The target is DNA ligase (ATP) from an uncultured Sphingosinicella sp.

Target sequence: MISLNRTGCNRWVVLTRRYALKFPRPTSWRDFLVGLRNNLNEARDGNLSGRCPVIAKAPLGFAIVMPRARILTEIEFAGFDYHGFCREHKVQAEPKPDSFGVVAGRVVAVDYGW

Starting antibody Fv, numbered sequentially along each chain: VH: QVQLKQSDAELVKPGASVKISCKASGYTFTDHKIHWVKQKPEQGLDWIGYINPENGKTKYNEKFKDKVTLTADKSSSTASMHLNSLTSEDSAVYFCKRNGALLDYWGQGTTLTVSS VL: DILMTQSHKFMSTSVGDRVSITCKASQDVGTEVAWYQQKPGRSPKVLIYSASYRYTGVPDRFTGSGSGTDFTLTISNVQSEDLTDYFCQQLYSYPDTFGVGTKLELK

Predicted starting complex, target first:
């Protein structure tokens, strides 16, 4: 099953059963350039602890591929140690459920390149 | 519903040791760190450290490194704090806590009085 | 260690007023600040996380703001139950550190 998530400010996300593919949002030059930057930052940092890994990438930030994470529910996030997680992993993430997901039984940040 | 229940108040003599316990319920004990905080009367809070019940790993504030030992027992879902070589400066209320983004998870506090 | 300074140990106000409690970090902590309320004999309760996000059940009259080194907890339309102690905490780096508190008193 394939779906397109267009709710992000700077990127569109294509979701397959196993993968999330992230593309710069094409709606303006500013959004596009920020989307490129976010992809490049995630590709650079994708092997660091607490982050959803970047397993494939296109040149110049035109696309990245991550494993598909199950996004935290509101209830899961409410009990989640957000500050402790970000401090321990040195990761920048918004304090919202859709910034975090589960991959292989572990919580990871999914939007950390901004 | 998440609850942290701490052991009762303690009155002890200088030089002794004490164990303060914190029993967790309402969640999977090994999924979250347990933090410990000291509060003396009319003073601010001091962070003591945490324990990760999953693997037993700890982190201590250097101020407490030689005073405090943190443990966790998975089978009873209980975190414990051992304080050694007690002095009057150790008299305080001690809290255990589990952090959350939207929900408050503090134990009720355990008052320790060290008096000769 | 990161020092969290609350410049006023006591602040006087009236019911219905607006009051702002400040907290200054000794270095940049981003938005990694929480605010607590503590009533006598009780454990602290978290009001605000990530500098500006309210915890579940916290009334809308409590707002947090700030980033970097300067943080503010604002209480609009102060109620009698709000006349108690307030602490800030940085969660940016270990060890966690707390402000010494500000006691909000009636007039």
């Amino acid at each position: 099953m394939i779906s397109l998530n267009r709710t992000g400010c700077n990127r569109w996300v294509v979701l397959t059963r196993r993968y999330a593919l992230k593309f710069p949002r094409p709606t303006s030059w500013r959004d596009f350039l920020v989307g490129l930057r976010n992809n490049l930052n995630e590709a650079r940092d994708g092997n660091l602890s607490g982050r959803c890994p970047v397993i494939a990438k296109a040149p110049l930030g035109f696309a990245i591929v991550m494993p598909r994470a199950r996004i935290l529910t509101e209830i899961e996030f409410a009990g989640f140690d957000y500050h402790g997680f970000c401090r321990e992993h040195k990761v920048q993430a918004e304090p919202k459920p859709d910034s975090f997901g589960v991959v292989a039984g572990r919580v990871v940040a999914v939007d950390y390149g901004w | 519903q998440v609850q942290l229940k701490q052991s009762d108040a303690e009155l002890v003599k200088p030089g002794a040791s004490v164990k303060i316990s914190c029993k967790a319920s309402g969640y999977t004990f090994t999924d979250h760190k347990i933090h410990w905080v000291k509060q003396k009367p009319e003073q601010g809070l001091d962070w003591i450290g945490y324990i990760n019940p999953e693997n037993g790993k700890t982190k201590y504030n250097e101020k407490f490194k030689d005073k405090v030992t943190l443990t966790a027992d998975k089978s009873s879902s209980t975190a414990s704090m051992h304080l050694n070589s007690l002095t009057s400066e150790d008299s305080a209320v001690y809290f255990c806590k589990r952090n959350g983004a939207l929900l408050d998870y503090w134990g009720q506090g355990t008052t320790l009085t060290v008096s000769s | 260690d990161i020092l969290m300074t609350q410049s006023h140990k006591f602040m006087s106000t009236s019911v219905g007023d607006r009051v702002s409690i400040t907290c200054k970090a000794s270095q940049d902590v981003g938005t990694e600040v929480a605010w607590y309320q503590q009533k006598p004999g009780r454990s602290p309760k978290v009001l605000i996380y990530s500098a500006s996000y309210r915890y579940t059940g916290v009334p809308d009259r409590f707002t947090g703001s700030g980033s970097g080194t300067d943080f503010t907890l604002t209480i609009s339309n102060v109620q009698s139950e709000d006349l108690t102690d307030y602490f800030c905490q940085q969660l940016y780096s270990y060890p966690d550190t707390f402000g010494v508190g500000t006691k909000l008193e009636l007039k």

Every statement about binding rests on a predicted interface score, and the structures too are computed, not measured.

Design 1 makes the replacements light Y53R and light D96H, and is predicted to bind far more weakly than the start. In the starting complex, light Y53 lies against target P95, and light D96 forms a salt bridge with target R87. The variant has no reliable placement, so its contacts are unknown. Losing the negative charge opposite an arginine is a plausible cause, but cannot be separated from losing the ring beside the proline. The start remains the best design so far.

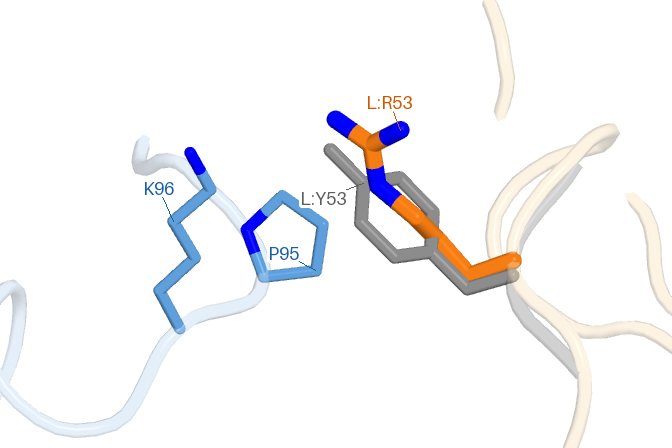
Light Y53R laid onto the earlier pose near target P95 and K96, with the old side chain gray, the new one orange and target residues blue. Each close-up shows one of several predicted models, with close polar atoms joined by dashes; some don't hold up in repeat predictions, and the text doesn't count them.

Design 2 makes the single replacement light E32Q in CDR-L1 and is superior by the score. Glutamate and glutamine both rest against target H83 and hydrogen-bond to it, while elsewhere light Y94 gains a hydrogen bond to target R87. The amide keeps the size of the acid, removes its charge and can donate hydrogen bonds as well as accept them, which may suit this site better. Light Q32 is carried forward.

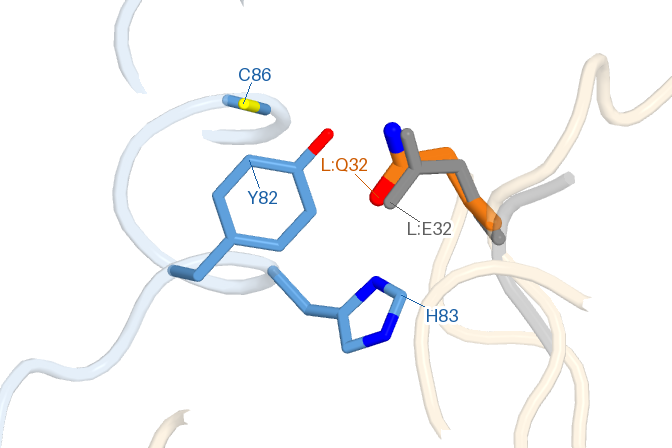
Light E32Q with target Y82, H83 and C86.

Design 3 tries light Q32V, which is predicted to be strongly deleterious. Valine still touches target H83 but cannot hydrogen-bond to it through its side chain. In addition, light Y49 loses its hydrogen bond to the backbone of target P95, and light S50 no longer rests on that proline. A short, branched, nonpolar residue here seems to unsettle neighbouring contacts as well as its own. Glutamine stays.

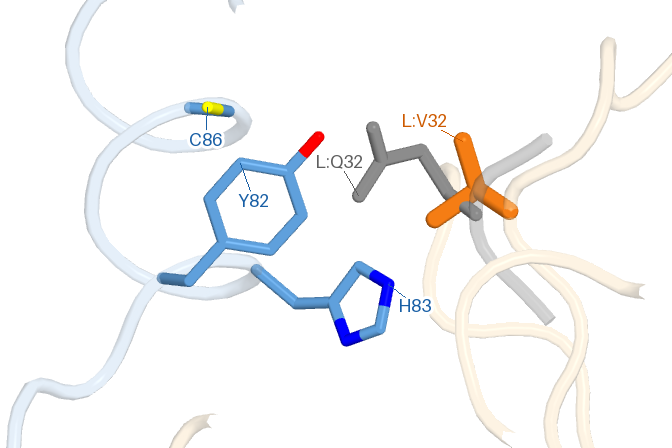
Light Q32V beside target Y82, H83 and C86.

Design 4 combines heavy L103Y with light D96P and is far inferior by the score. In the best design so far, heavy L103 in CDR-H3 sits against target A78 and shares a backbone hydrogen bond with it, while light D96 pairs with target R87. No dependable complex emerges for the variant. Tyrosine may crowd the alanine, and proline both removes a charge and restricts the CDR-L3 backbone. Either could be responsible, and neither is kept.

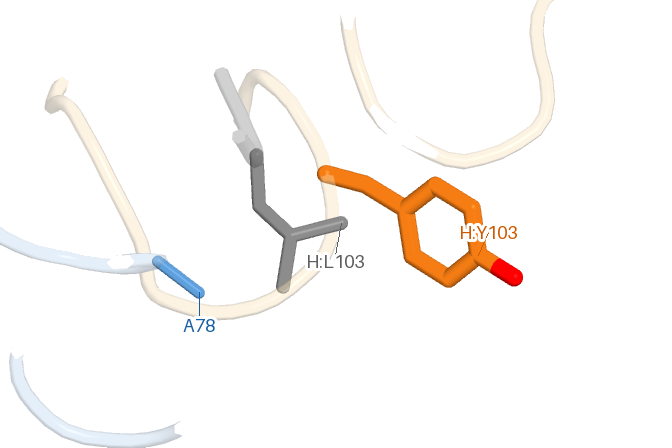
Heavy L103Y laid onto the earlier pose, with target A78.

Design 5, with light Q32L and light V33T, is expected to be a weaker binder. Like valine before it, leucine at light 32 keeps contact with target H83 but gives up the hydrogen bond. Light 33 only grazes that histidine before and after. The missing polar group is therefore the likelier explanation, although the two replacements are not tested apart. Both are dropped.

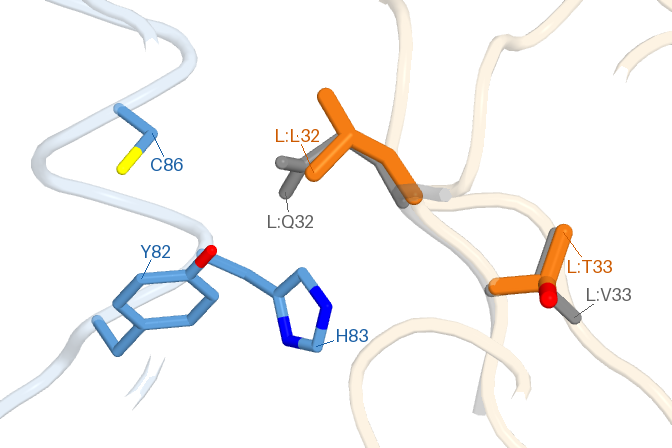
Light Q32L and V33T with target Y82, H83 and C86.

Design 6 introduces light Y49I, S50L and Y94E, and is predicted to bind much more weakly. Beforehand, the framework residue light Y49 lies against target P95 and hydrogen-bonds to its backbone. Light S50 touches the same proline and bonds through its own backbone to target H83, while light Y94 contacts and hydrogen-bonds to target R87. The variant cannot be placed with confidence. Removing both aromatic rings and enlarging the serine may spoil the fit, but the blame cannot be divided. The design is set aside.

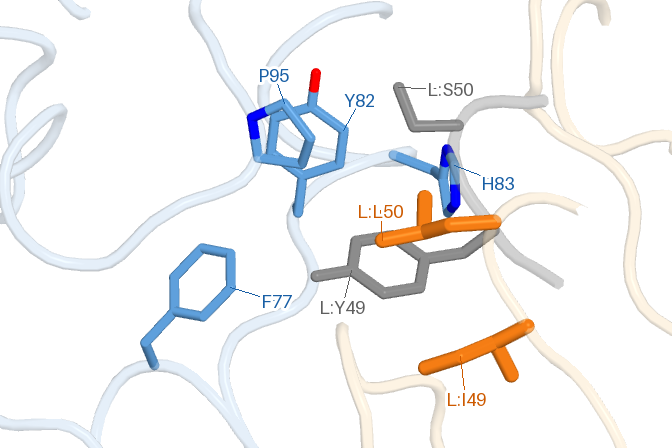
Light S50L and Y49I with target F77, Y82, H83 and P95.

Design 7 pairs heavy G100R with light Y49S, a combination predicted to be highly deleterious. Heavy G100 only brushes target A78, G79 and F80, but it adjoins the CDR-H3 residues that bond to the target backbone. Arginine may be too large there, or unable to adopt the glycine's conformation. Serine at light 49 lacks the ring and reach that tyrosine brings to target P95. Without a trustworthy pose these remain conjectures, and the best design so far is unchanged.

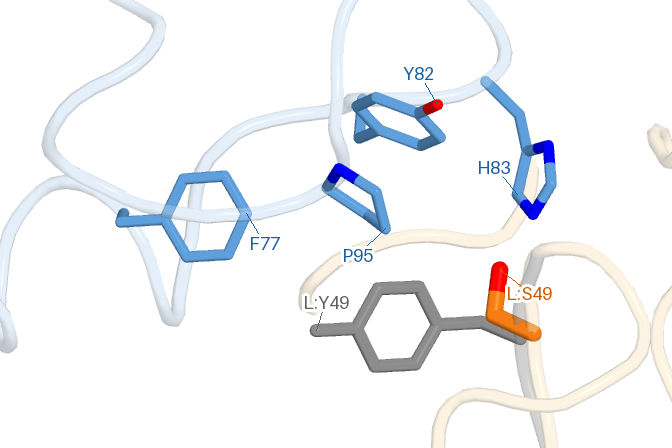
Light Y49S laid onto the earlier pose, with target F77, Y82, H83 and P95.

Design 8 carries heavy A101G, heavy L102F and light Y94E, and is expected to be a far weaker binder. Heavy A101 ordinarily touches target F77 and makes backbone hydrogen bonds with target A78 and F80. Heavy L102 lies against target F77 and A78 and also bonds to the latter's backbone. Such pairing depends on loop shape, which a flexible glycine or a bulky phenylalanine could disturb, and the tyrosine beside target R87 is removed too. The predicted pose is too uncertain to check these ideas. None of the three is retained.

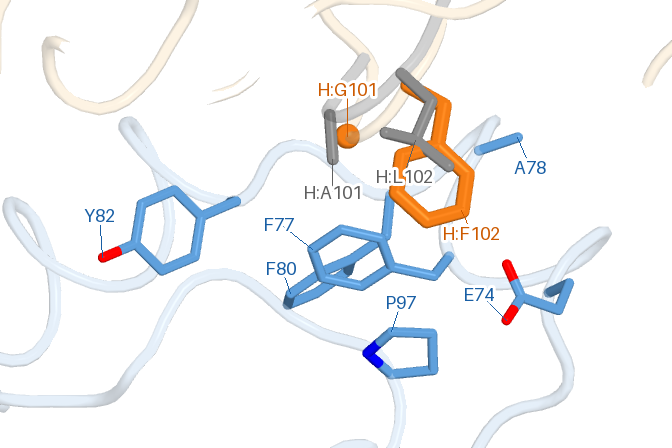
Heavy A101G and L102F with target E74, F77, A78, F80, Y82 and P97.

Design 9 makes heavy A101Y, light Y49I and light S50Q, and by the score it is greatly inferior. These positions previously meet target F77, A78 and F80 on the heavy side, and target H83 and P95 on the light side. Again the new contacts cannot be read, because the placement is unreliable. Small residues close to the target become much larger, so crowding is a reasonable guess, as is the loss of the light Y49 ring. The design is discarded.

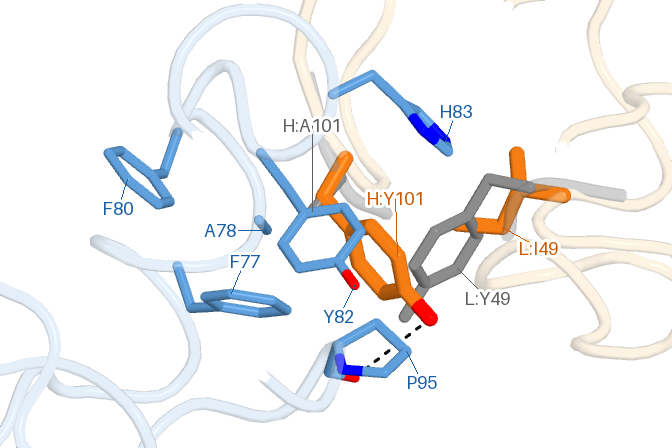
Heavy A101Y and light Y49I with target F77, A78, F80, Y82, H83 and P95.

Design 10 brings together heavy L102Q and light Y55H and is predicted to bind more tightly. Glutamine preserves the leucine's contacts with target F77 and A78, including the backbone hydrogen bond, so this position apparently does not need a wholly nonpolar side chain. Light 55 has no persistent target contact in either form, and light Y94 loses its hydrogen bond to target R87. The contacts do not explain the gain. Both replacements join light Q32 in the best design so far.

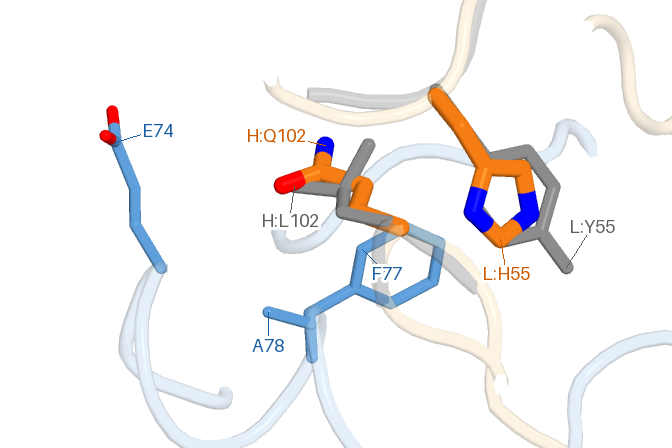
Heavy L102Q and light Y55H with target E74, F77 and A78.

Design 11 tests light S93E in CDR-L3, which is predicted to be neutral. Serine and glutamate alike make only glancing contact with target R87. An acid near an arginine does not automatically form a salt bridge, since the charged groups must also meet at a suitable distance and angle. The replacement is not adopted here.

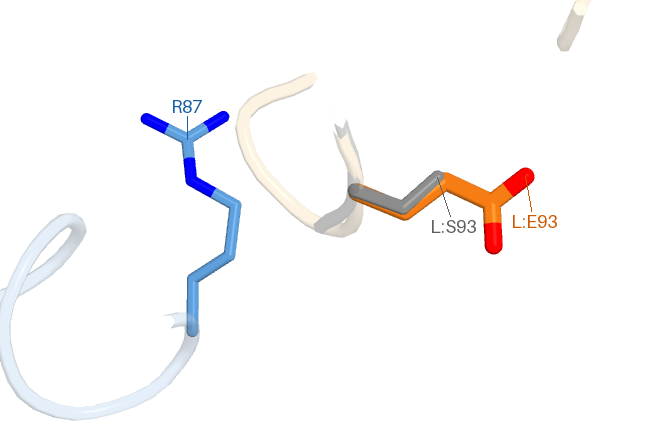
Light S93E beside target R87.

Design 12 combines heavy Q102E, light Q32F and light Y92F, and is expected to be a much weaker binder. Heavy E102 keeps the contacts with target F77 and A78, and light 92 stays at the fringe of target R87. Light F32 reaches target C86 as well as H83, but loses the hydrogen bond to the histidine. That loss echoes the other nonpolar residues at light 32, although the new charge on heavy 102 may also matter. Light Y94 regains its hydrogen bond to target R87 without rescuing the design, which is dropped.

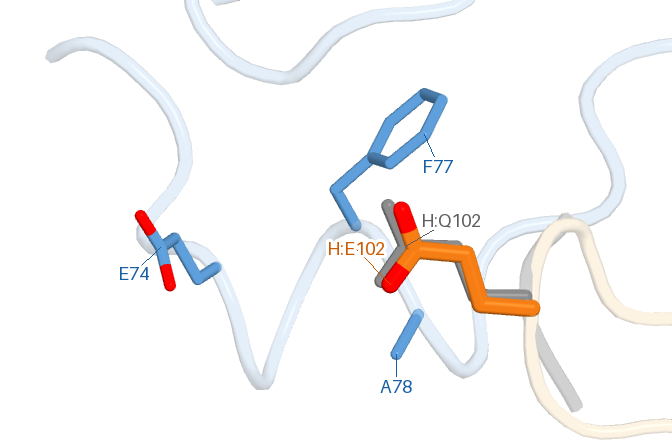
Heavy Q102E with target E74, F77 and A78.

Design 13 makes light Y53F, L91G and Y92F, which together are predicted to be strongly deleterious. Light F53 still meets target P95 but loses the tyrosine's contact with target K96. Light G91 keeps the backbone hydrogen bond to target R87, yet has no side chain to replace the leucine against target H83. Light 92 remains marginal, and heavy N99 gains a hydrogen bond to target D81. Lost packing and a looser CDR-L3 plausibly outweigh that gain, though no replacement is isolated. None is carried forward.

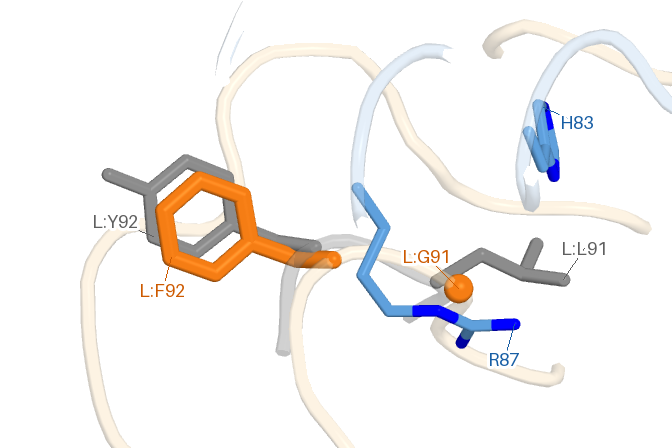
Light L91G and Y92F with target H83 and R87.

Design 14, heavy N55D in CDR-H2, is about level by the score with the best design so far. Neither the amide nor the acid makes lasting contact with the target, which is consistent with the added charge mattering little. Asparagine stays.

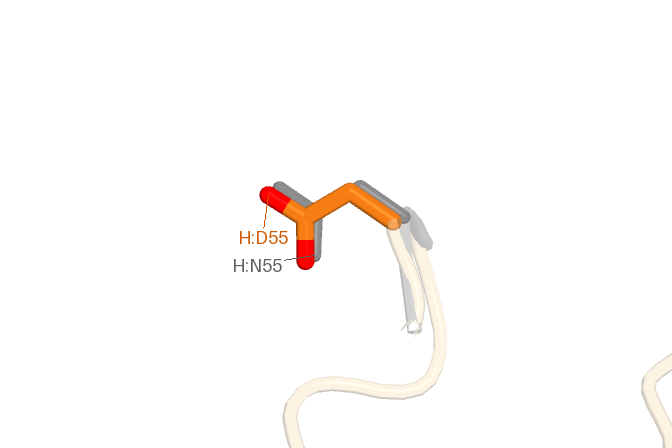
Heavy N55D, with no target residue close enough to be drawn.

Design 15 introduces heavy N99P and light S50N and is predicted to bind more weakly. The proline still lies against target D81. Light N50 keeps the serine's interactions and adds packing against target Y82 and H83. Elsewhere, however, heavy Q102 loses contact with target F77, and light Y49 loses its hydrogen bond to the backbone of target P95. A stiffer CDR-H3 or a larger residue at light 50 may shift its neighbours, so extra local contact need not help the whole interface. Both replacements are left behind.

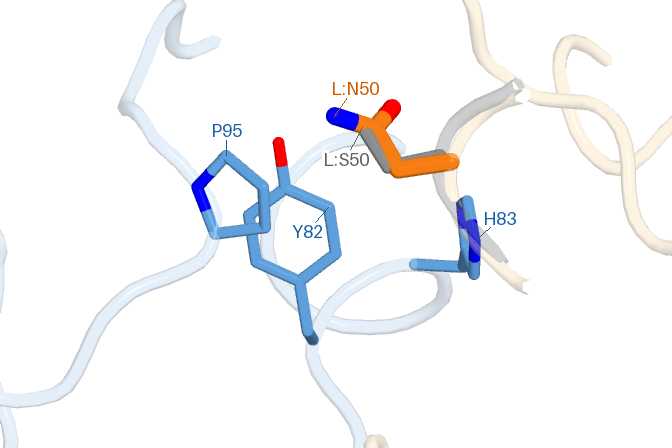
Light S50N with target Y82, H83 and P95.

Design 16 restores the starting residue with light Q32E and is inferior by the score. Both side chains touch and hydrogen-bond to target H83, so the contacts alone do not distinguish them. The result nevertheless mirrors design 2 in a different background, strengthening the inference that the neutral amide suits this site better than the acid. Light Q32 is retained.

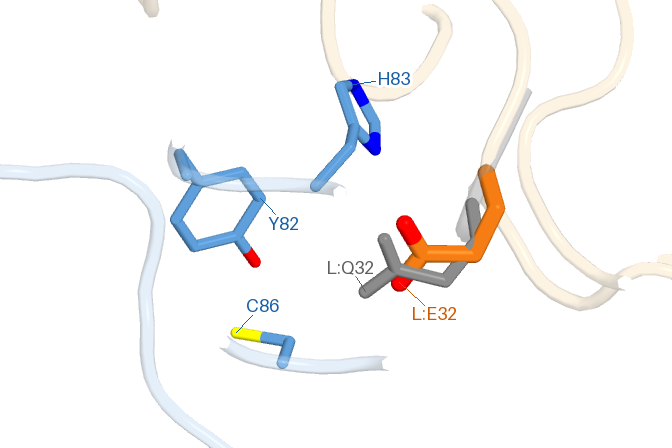
Light Q32E with target Y82, H83 and C86.

Design 17 pairs heavy R98Y with light D96E and is expected to be a far weaker binder. Heavy R98 hydrogen-bonds to the backbone of target G79, whereas tyrosine hardly reaches that residue, and heavy N99 also loses contact with target D81. Light E96 preserves the salt bridge with target R87, to which light Y94 gains a hydrogen bond. The visible losses point toward the heavy replacement, but a cost from the longer acid cannot be excluded. Neither is kept.

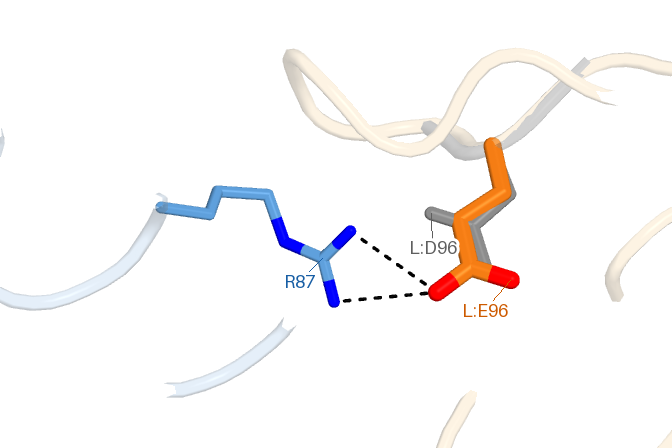
Light D96E beside target R87.

Design 18 makes heavy D104E, light G30K and light S93E, a set predicted to be beneficial. Heavy 104 and light 30 have no stable target contact before or after, and light 93 still only skims target R87. Light Q32 gains a hydrogen bond to target Y82, while heavy Q102 ceases to rest on target F77. Since light S93E alone is neutral in design 11, the gain presumably involves at least one of the other replacements, perhaps through loop shape or charge. All three are carried forward.

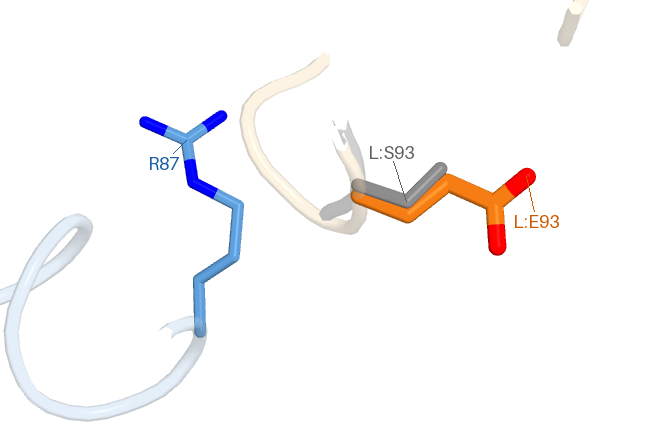
Light S93E with target R87.

Design 18 is the best overall and is far superior to the start by the score, with a confidently predicted interface. It carries heavy L102Q and D104E, and light G30K, E32Q, Y55H and S93E.

Final design: VH: QVQLKQSDAELVKPGASVKISCKASGYTFTDHKIHWVKQKPEQGLDWIGYINPENGKTKYNEKFKDKVTLTADKSSSTASMHLNSLTSEDSAVYFCKRNGAQLEYWGQGTTLTVSS VL: DILMTQSHKFMSTSVGDRVSITCKASQDVKTQVAWYQQKPGRSPKVLIYSASYRHTGVPDRFTGSGSGTDFTLTISNVQSEDLTDYFCQQLYEYPDTFGVGTKLELK

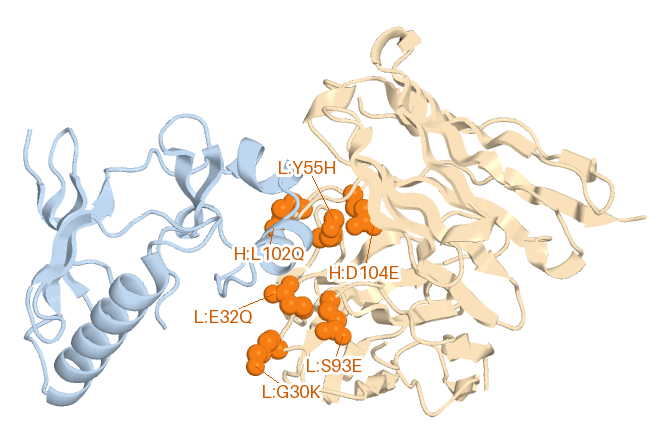
The whole final complex, with the target pale blue, the binder pale orange and side chains that differ from the start as orange spheres.

On the heavy chain, the predictions favor a CDR-H3 whose residues 101 to 103 pair with the backbone of target A78 and F80. The favored loop keeps small residues at heavy G100 and A101, the latter against target F77, followed by glutamine and leucine against target A78. Heavy N99 meets target D81. Nearby, target E88 takes a salt bridge from heavy K33 and hydrogen bonds from heavy Y50 and light Y94.

On the light chain, the best-supported preference is for glutamine at position 32, a neutral side chain able to hydrogen-bond to target H83 and, in the final model, Y82. The predictions also favor keeping light L91 against target H83, the acid of light D96 and the ring of light Y94 at target R87, and the aromatic light Y49 and Y53 with the small light S50 around target P95.

The predictions disfavor acidic or nonpolar residues at light 32. They also argue against enlarging the small interface residues, stripping the rings from light 49, 53 or 94, removing the side chain of light 91 or the charge of light 96, and putting tyrosine at heavy 98. Those further cautions come from combined replacements, so each is less certain on its own.